The target is a phage protein, and the sequence shown may be only one of its domains: MTEKLGVLLVDVPEPKRFYYMYVMDIEIGGKTVYTTDESDDREDVIDDAYKCIQEEAKKYPQFRWVALEELE

The starting binder is a nanobody, numbered sequentially along the chain: QVQLVESGGGLVQPGGSLRLSCAASGSISRYFSKGWYRQAPGKQRELVAHINIKGKGFYADSVKGRFTISRDNAKNTVYLQMNSLKPEDTAVYYCNEWGLLFEPDSGDPGELTDSWGQGTQVTVSS

Structure prediction before any mutation:
Amino acid sequence: MTEKLGVLLVDVPEPKRFYYMYVMDIEIGGKTVYTTDESDDREDVIDDAYKCIQEEAKKYPQFRWVALEELE
Amino acid sequence: QVQLVESGGGLVQPGGSLRLSCAASGSISRYFSKGWYRQAPGKQRELVAHINIKGKGFYADSVKGRFTISRDNAKNTVYLQMNSLKPEDTAVYYCNEWGLLFEPDSGDPGELTDSWGQGTQVTVSS
């Protein structure tokens, strides 16, 4: 059974007005670094968020993993 | 993190335009989302516009169609173009940057960056 891919979402205290805050991977000086970005659009999350299986998400308990097919 | 310095405020007639700039002193600033907030006397600070790392802008309803946020990552600067200004736009405008930045597998979850400038006054009056 192939494990599902999902994204890592961030639940932060307001006053942010975005519906989604999510983890992305970016490159700084030839090194992969994780950052967060924000959007009101689900398609931005699908296109840009870091994708991982749920088992990997256990490394980052501060984030909420959501399967791509369940992203609202 | 770095200092954020706003500029471009001033006095303008109703219907006029201003362009605000917010310069960051460090290149890491390009990896954070940024926004403009405003505070009028006796009111709470409110979001005006926000721009994500990918360059997509989001706006308060009260400014949609009149204000445009943009960013120039080469200059570590975010802009707010304000057109069709009204007296109700009078406020101190603050630049903000926000986000997390961390290395994978470092064991460090990173800290939330939430940095603010000192503000620039915008006054819309005849």

Structures and binding changes alike are computed here, and no measurement has confirmed them.

## Mutant 1: F58L + F102Y

The incumbent is the starting design. Its F58, in CDR2, rests against the target's F18 and S39. F102, in CDR3, sits among the target's Y34, Y60 and F63, and its backbone hydrogen-bonds to the backbone of Y34. Should the binder carry F58L + F102Y, its affinity for the target is predicted to hold steady, so the incumbent stays as it is. L58 keeps F18 but loses S39. Y102 keeps the backbone pairing, Y34 and Y60, but loses F63. Elsewhere, the binder's D105 gives up its salt bridge with the target's K59, while the backbone of P109 gains a hydrogen bond to Q62. Both replacements are still largely hydrophobic, which probably explains why so little changes.

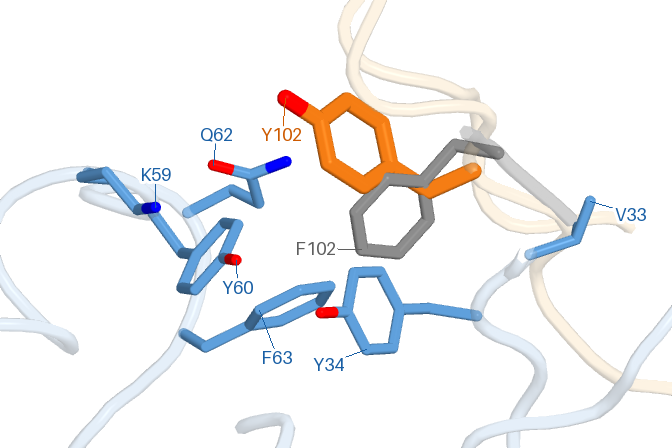
Close-up of F102Y, with the old side chain in gray, the new one in orange and the target's V33, Y34, K59, Y60, Q62 and F63 in blue. These views use one predicted model apiece and draw its polar contacts as dashes; the text follows the consensus of the predictions, so the two can differ.

## Mutant 2: W98R

W98, in CDR3, lies against the target's V12, M21 and E38 and hydrogen-bonds to E38. For the W98R variant, the interface with the target is predicted to bind better, and R98 joins the incumbent. The arginine side chain hydrogen-bonds to the target backbone at P13 and P15. It also lies along R17, a like charge that may cost something. Nearby, the binder's L112 now reaches M21. A likely reason for the gain is that a long, polar arginine can satisfy backbone groups that the tryptophan left alone.

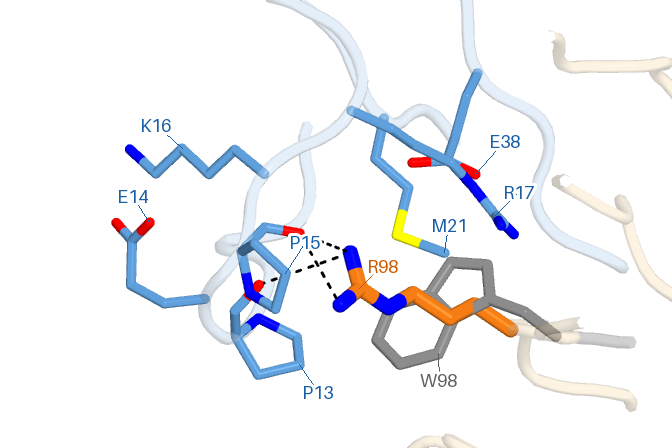
Close-up of W98R, with the target's P13, E14, P15, K16, R17, M21 and E38.

## Mutant 3: Y31G + N96D + F102S

Y31, in CDR1, covers the target's I26 and I28, and its backbone hydrogen-bonds to T35. N96, in CDR3, hydrogen-bonds to R17. F102 still sits among Y34, Y60 and F63. When Y31G + N96D + F102S is introduced into the incumbent, binding to the target is predicted to be weakened, and none of the three is kept. G31 touches nothing lastingly. D96 forms a salt bridge with R17. S102 hydrogen-bonds to the backbone of Y34 but no longer reaches Y60 or F63. The whole pose shifts, and L100 trades its backbone hydrogen bonds to T35 and T36 for contacts with V23, Y34 and T35. The loss of two aromatic side chains probably outweighs the new salt bridge, though the three mutations cannot be separated.

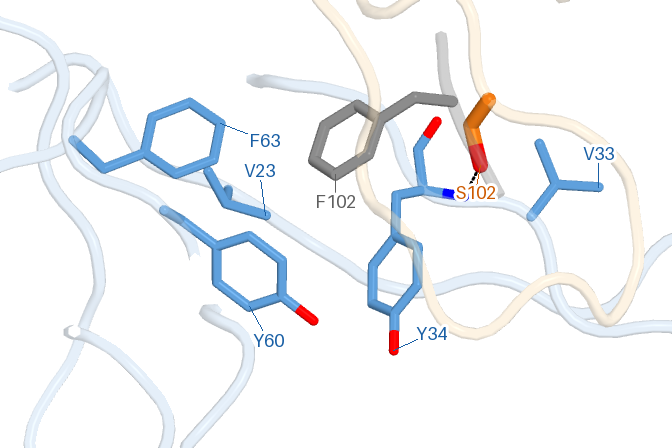
Close-up of F102S, with the target's V23, V33, Y34, Y60 and F63.

## Mutant 4: L112A

L112, late in CDR3, rests against the target's P13 and M21. What L112A does to binding, by prediction, is weaken it, so the leucine stays. A112 makes no lasting contact with the target. The effects spread along CDR3: L100 leaves T36, P104 leaves T32, and the backbone of D105 loses its hydrogen bond to Y60, while L101 picks up T35. With only one mutation, the inference is fairly direct: alanine is too short to replace leucine's hydrophobic contact here.

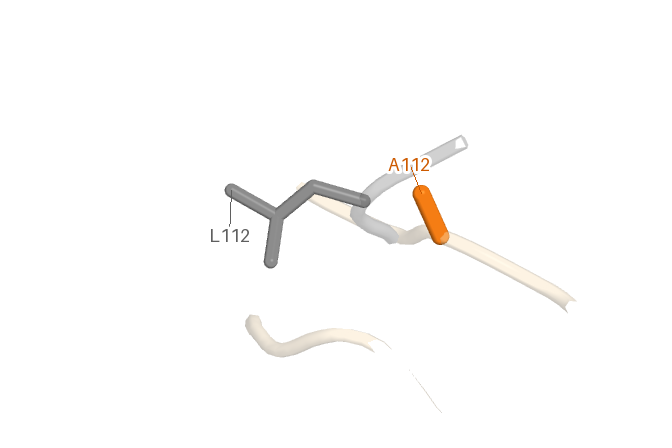
Close-up of L112A, with the old binder laid onto the new pose and no target residue close enough to be drawn.

## Mutant 5: K54R + E103D

K54, in CDR2, lies against the target's M24 and forms a salt bridge with D48. E103, in CDR3, has no lasting contact in the incumbent. Should the binder carry K54R + E103D, its affinity is expected to stay about where it was, and the incumbent is unchanged. R54 keeps both M24 and the salt bridge with D48. D103 pairs with K31 and touches V33, and D105 also forms a salt bridge with K31. Against that, L100 loses T36, L101 exchanges V33 for T35, and P104 loses T32. The positive charge at 54 is conserved, and the new charge pairs around K31 may simply offset the contacts lost.

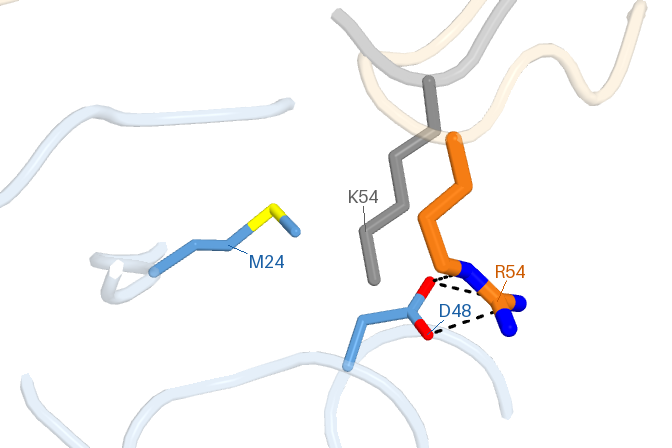
Close-up of K54R, with the target's M24 and D48.

## Mutant 6: L101G

L101, in CDR3, rests against the target's V33. For the L101G variant, the interface is predicted to bind worse, so L101 remains. G101 offers the target nothing. F102 moves into contact with I28 and V33, and L100 touches T35, yet the backbone hydrogen bond from L100 to T35 disappears. So do the hydrogen bond from N96 to R17 and the contact between R98 and R17. The likely reason is that glycine has no side chain with which to cover V33, and the neighbors do not fully make up for it.

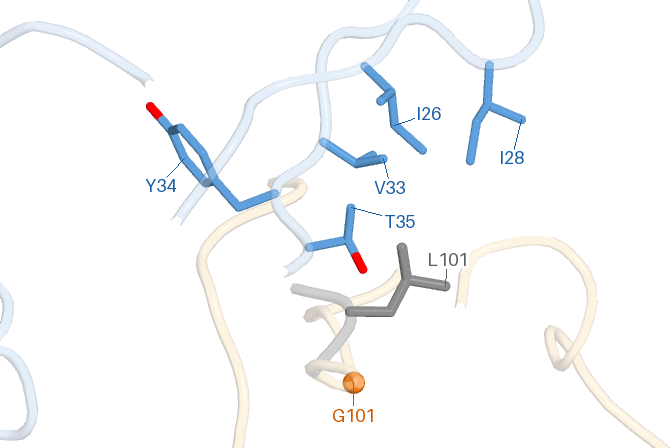
Close-up of L101G, with the target's I26, I28, V33, Y34 and T35.

## Mutant 7: I53V + R98K + P109T

I53, in CDR2, touches the target's M24, T35 and D37, and its backbone hydrogen-bonds to D37. R98 reaches the backbone of P13 and P15 and lies along R17. P109, in CDR3, rests against Q62 and F63. When I53V + R98K + P109T is introduced into the incumbent, binding is predicted to be essentially unchanged, and none of the three is carried forward. V53 reproduces every contact of the isoleucine. K98 drops the backbone hydrogen bonds but forms a salt bridge with E38 and touches M21. T109 keeps its neighbors and adds a hydrogen bond to Q62. Each replacement resembles the original in size or charge, which probably accounts for the level result.

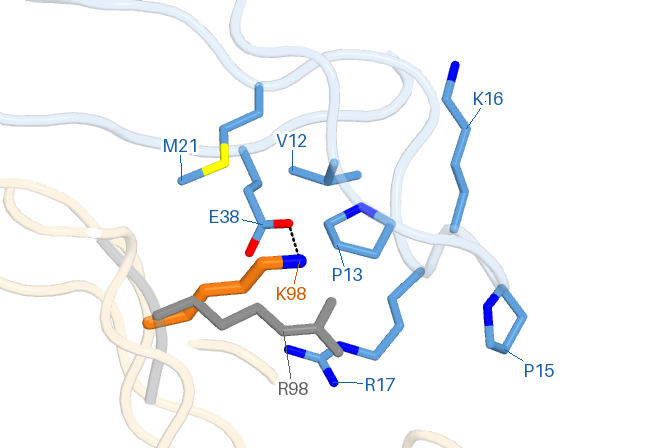
Close-up of R98K, with the target's V12, P13, P15, K16, R17, M21 and E38.

## Mutant 8: F58N

In the incumbent, F58 rests against the target's F18 alone. What F58N does to binding, the model suggests, is leave it much as it was, so F58 stays. N58 only grazes F18. Swapping an aromatic side chain for a smaller, polar one would be costly if that contact mattered much, so the F58–F18 pairing probably contributes little.

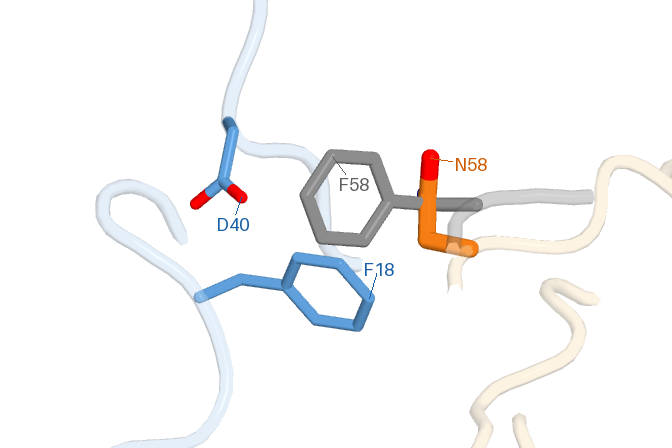
Close-up of F58N, with the target's F18 and D40.

## Mutant 9: F32I + G57P

Neither F32, in CDR1, nor G57, in CDR2, has a lasting contact with the target. Should the binder carry F32I + G57P, its affinity is predicted to rise, and both mutations join the incumbent. Yet I32 merely brushes T35, and P57 touches nothing. L101 gains T35 while L100 loses T36, which looks like an even trade. The contacts do not explain this improvement, nor do they show which mutation is responsible.

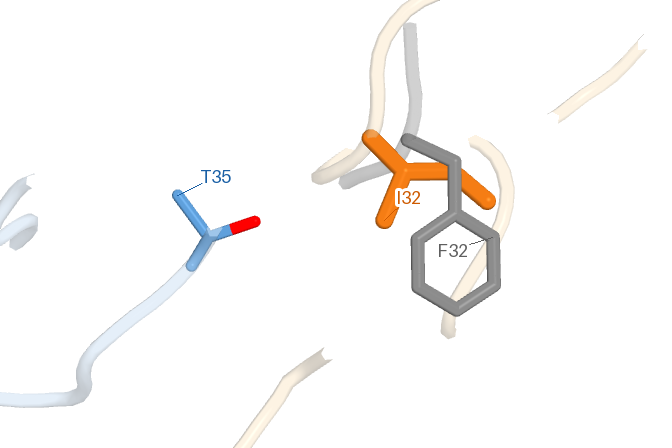
Close-up of F32I, with the target's T35.

## Mutant 10: G110E

G110, in CDR3, has no side chain, but its backbone hydrogen-bonds to the target's Q62. For the G110E variant, the interface is predicted to bind worse, and the glycine is retained. E110 makes only glancing contact with Q62, the backbone hydrogen bond is gone, and P109 loses F63. L100 does recover T36. A large, charged side chain probably disturbs the close approach that glycine allows.

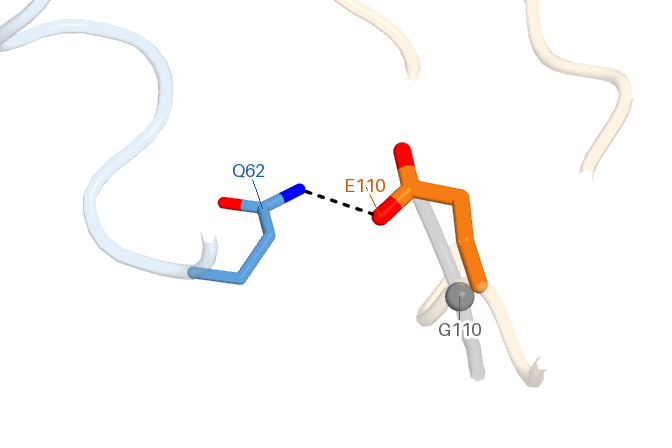
Close-up of G110E, with the target's Q62.

## Mutant 11: I53G + K54R + F58K

All three positions are in CDR2. I53 touches the target's T35 and D37, with a backbone hydrogen bond to D37. K54 lies against M24 and D48 and forms a salt bridge with D48. F58 rests on F18. When I53G + K54R + F58K is introduced into the incumbent, binding is predicted to be improved, and all three are carried forward. G53 keeps only light contact with M24 and I26. R54 forms salt bridges with both D25 and D48, and its side chain also hydrogen-bonds to their backbones. K58 pairs with D44 and hydrogen-bonds to S39 and to the backbone of E38. In addition, the side chain of S33 now hydrogen-bonds to D37 and the backbone of T36, and H50 hydrogen-bonds to D37. Positive side chains meeting an acidic patch is the likely theme, though no single mutation can take the credit.

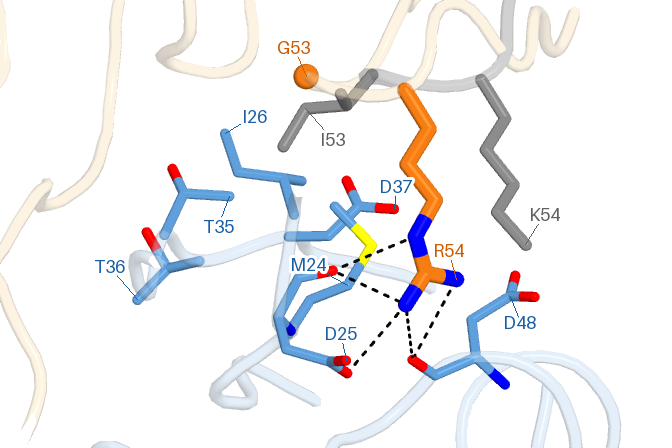
Close-up of K54R and I53G, with the target's M24, D25, I26, T35, T36, D37 and D48.

## Mutant 12: S33W + R54K

S33, in CDR1, hydrogen-bonds to the target's D37 and the backbone of T36. R54 bridges D25 and D48 and touches M24. What S33W + R54K does to binding, as modelled, is weaken it, so S33 and R54 stay. W33 lies against D37 without either hydrogen bond. K54 touches M24 and I26 but no longer pairs with the two aspartates. H50 loses D37, and the framework residue Y37 loses R17. The loss of polar and charged contacts with an acidic surface is the probable cause, with the two mutations' shares unknown.

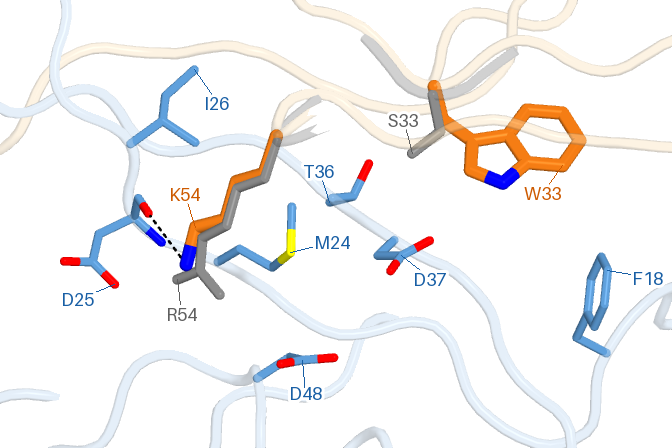
Close-up of R54K and S33W, with the target's F18, M24, D25, I26, T36, D37 and D48.

## Mutant 13: E103S + P104E

E103 brushes the target's Y34 and Y60, while P104 rests against T32 and Y34. Should the binder carry E103S + P104E, its affinity is predicted to hold steady, and the incumbent keeps its E103 and P104. S103 has only light contact with K31, T32 and Y34. E104 gives up the proline's contacts but forms a salt bridge with K59. That new pairing of opposite charges may compensate for the contacts lost.

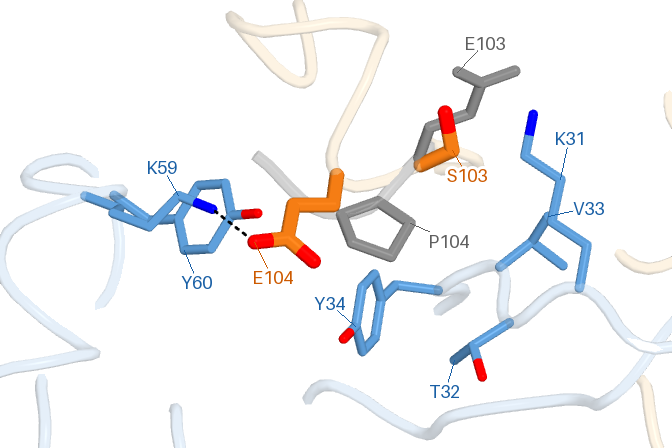
Close-up of P104E and E103S, with the target's K31, T32, V33, Y34, K59 and Y60.

## Mutant 14: Y31F + G53S + G99S

Y31 covers the target's I26 and I28, with its backbone hydrogen-bonded to T35. G53 lightly touches M24 and I26, and G99, in CDR3, does the same with M21 and T36. For the Y31F + G53S + G99S variant, the interface is predicted to bind far worse, and the incumbent is untouched. F31 keeps I26 but loses I28 and the backbone hydrogen bond. S53 hydrogen-bonds to D37 through both backbone and side chain, and S99 grazes T36 alone. S33 abandons D37 and T36 for R17 and E38, and Y37 loses R17. The new hydrogen bonds at 53 evidently do not offset this rearrangement, but the contacts do not reveal which mutation sets it off.

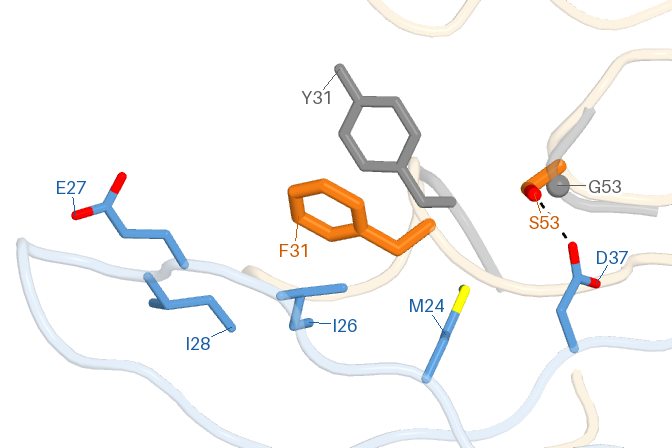
Close-up of Y31F and G53S, with the old binder laid onto the new pose and the target's M24, I26, E27, I28 and D37.

## Mutant 15: I32F + S33P + D108S

I32 brushes the target's T35, S33 hydrogen-bonds to D37 and the backbone of T36, and D108, in CDR3, lightly touches Q62. When I32F + S33P + D108S is introduced into the incumbent, binding is predicted to be weakened, and all three are dropped. F32 still just brushes T35. P33 grazes T35, T36 and D37 without a hydrogen bond, and S108 touches nothing. The backbone of Y31 also loses its hydrogen bond to T35, while L112 gains V12. Proline's side chain cannot hydrogen-bond as serine's does, which is a plausible part of the cost.

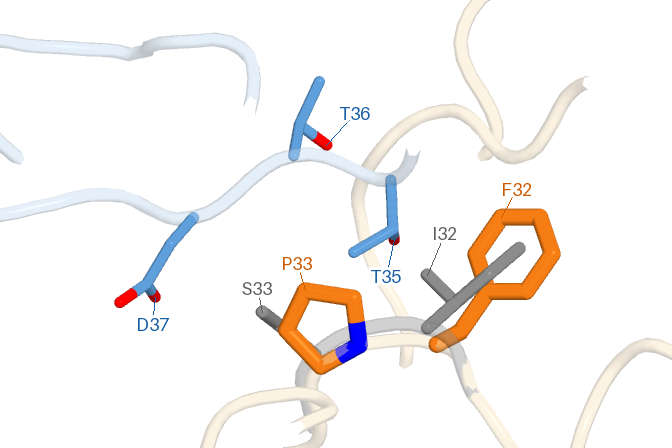
Close-up of S33P and I32F, with the target's T35, T36 and D37.

## Mutant 16: N52D + K56S

N52, in CDR2, touches the target's M24 and D37 and hydrogen-bonds to D37. K56, also in CDR2, forms salt bridges with D44 and D48. What N52D + K56S does to binding, according to the prediction, is weaken it, so N52 and K56 remain. D52 places a negative charge near D37 and D48, and S56 has no lasting contact. K58 also loses S39. Repulsion at 52 and lost attraction at 56 both fit the result, and the pair cannot be split.

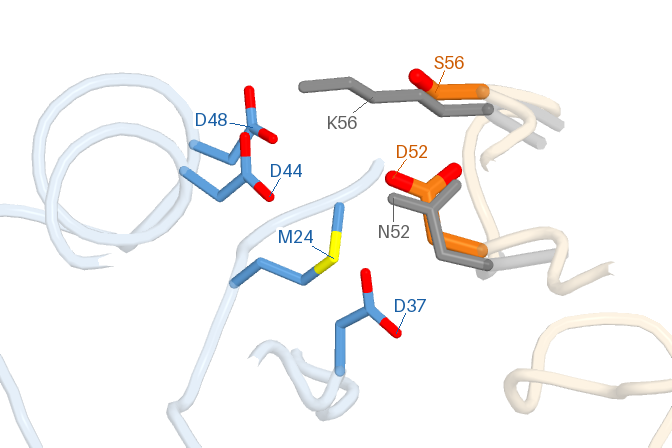
Close-up of N52D and K56S, with the target's M24, D37, D44 and D48.

## Mutant 17: G99K + S106K

G99 lightly touches the target's M21 and T36, and S106, in CDR3, brushes Y60. Should the binder carry G99K + S106K, its affinity is predicted to fall by a large margin, and neither lysine is kept. K99 grazes T35 and T36, while K106 touches nothing. The backbone of Y31 loses T35, S33 loses the backbone of T36, and H50 loses D37. I32 does gain T35. A long, charged side chain may be hard to accommodate at 99, but S106K could also contribute.

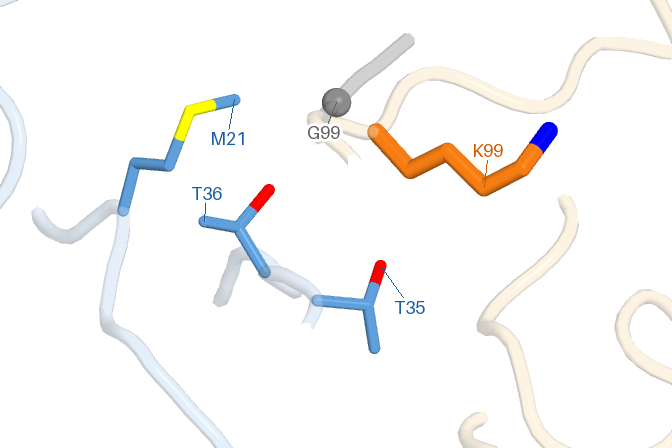
Close-up of G99K, with the target's M21, T35 and T36.

## The best design

The overall best is mutant 11, which carries F32I, I53G, K54R, G57P, F58K and W98R. It is predicted to bind far better than the starting design.

Final sequence: QVQLVESGGGLVQPGGSLRLSCAASGSISRYISKGWYRQAPGKQRELVAHINGRGKPKYADSVKGRFTISRDNAKNTVYLQMNSLKPEDTAVYYCNERGLLFEPDSGDPGELTDSWGQGTQVTVSS

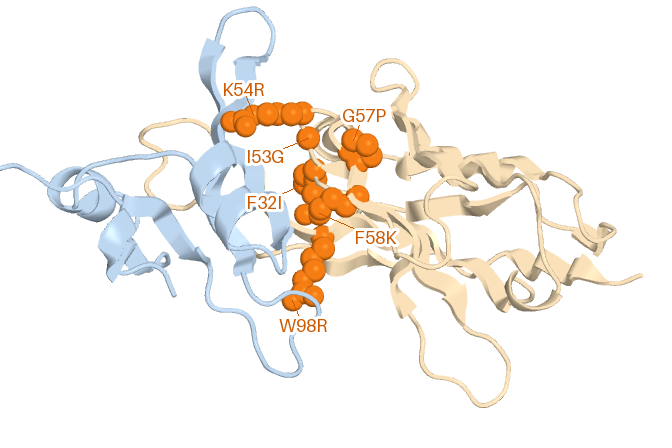
The whole final complex, with the target in pale blue, the binder in pale orange and the side chains that differ from the start as orange spheres.

## What this target wants from a binder

The predictions favor a positively charged CDR2 against the target's acidic patch of D25, D44 and D48. R54, K56 and K58 supply that charge in the best design. Position 58 is forgiving, since leucine and asparagine bring no predicted loss there. An acid at 52 is best avoided, though it was tried only alongside the loss of K56.

CDR3 calls for hydrophobic side chains. Leucine is favored at 101 and 112, where cutting it back is predicted to hurt even as a lone mutation. A large aromatic suits 102: tyrosine passes in combination, while serine appears only in a weakened mutant. At 98, arginine is favored over tryptophan, and lysine seems an acceptable substitute.

In CDR1, the predictions lean toward keeping Y31 and a small, polar S33, because every mutant that changes either one is predicted to be weaker, always in company with other mutations. Glycine is favored at 110, where glutamate alone is predicted to hurt, and probably at 99, where serine and lysine each appear in a much weaker combination. Positions 103 and 104 look tolerant. The benefit of F32I + G57P is worth keeping, but its cause remains open.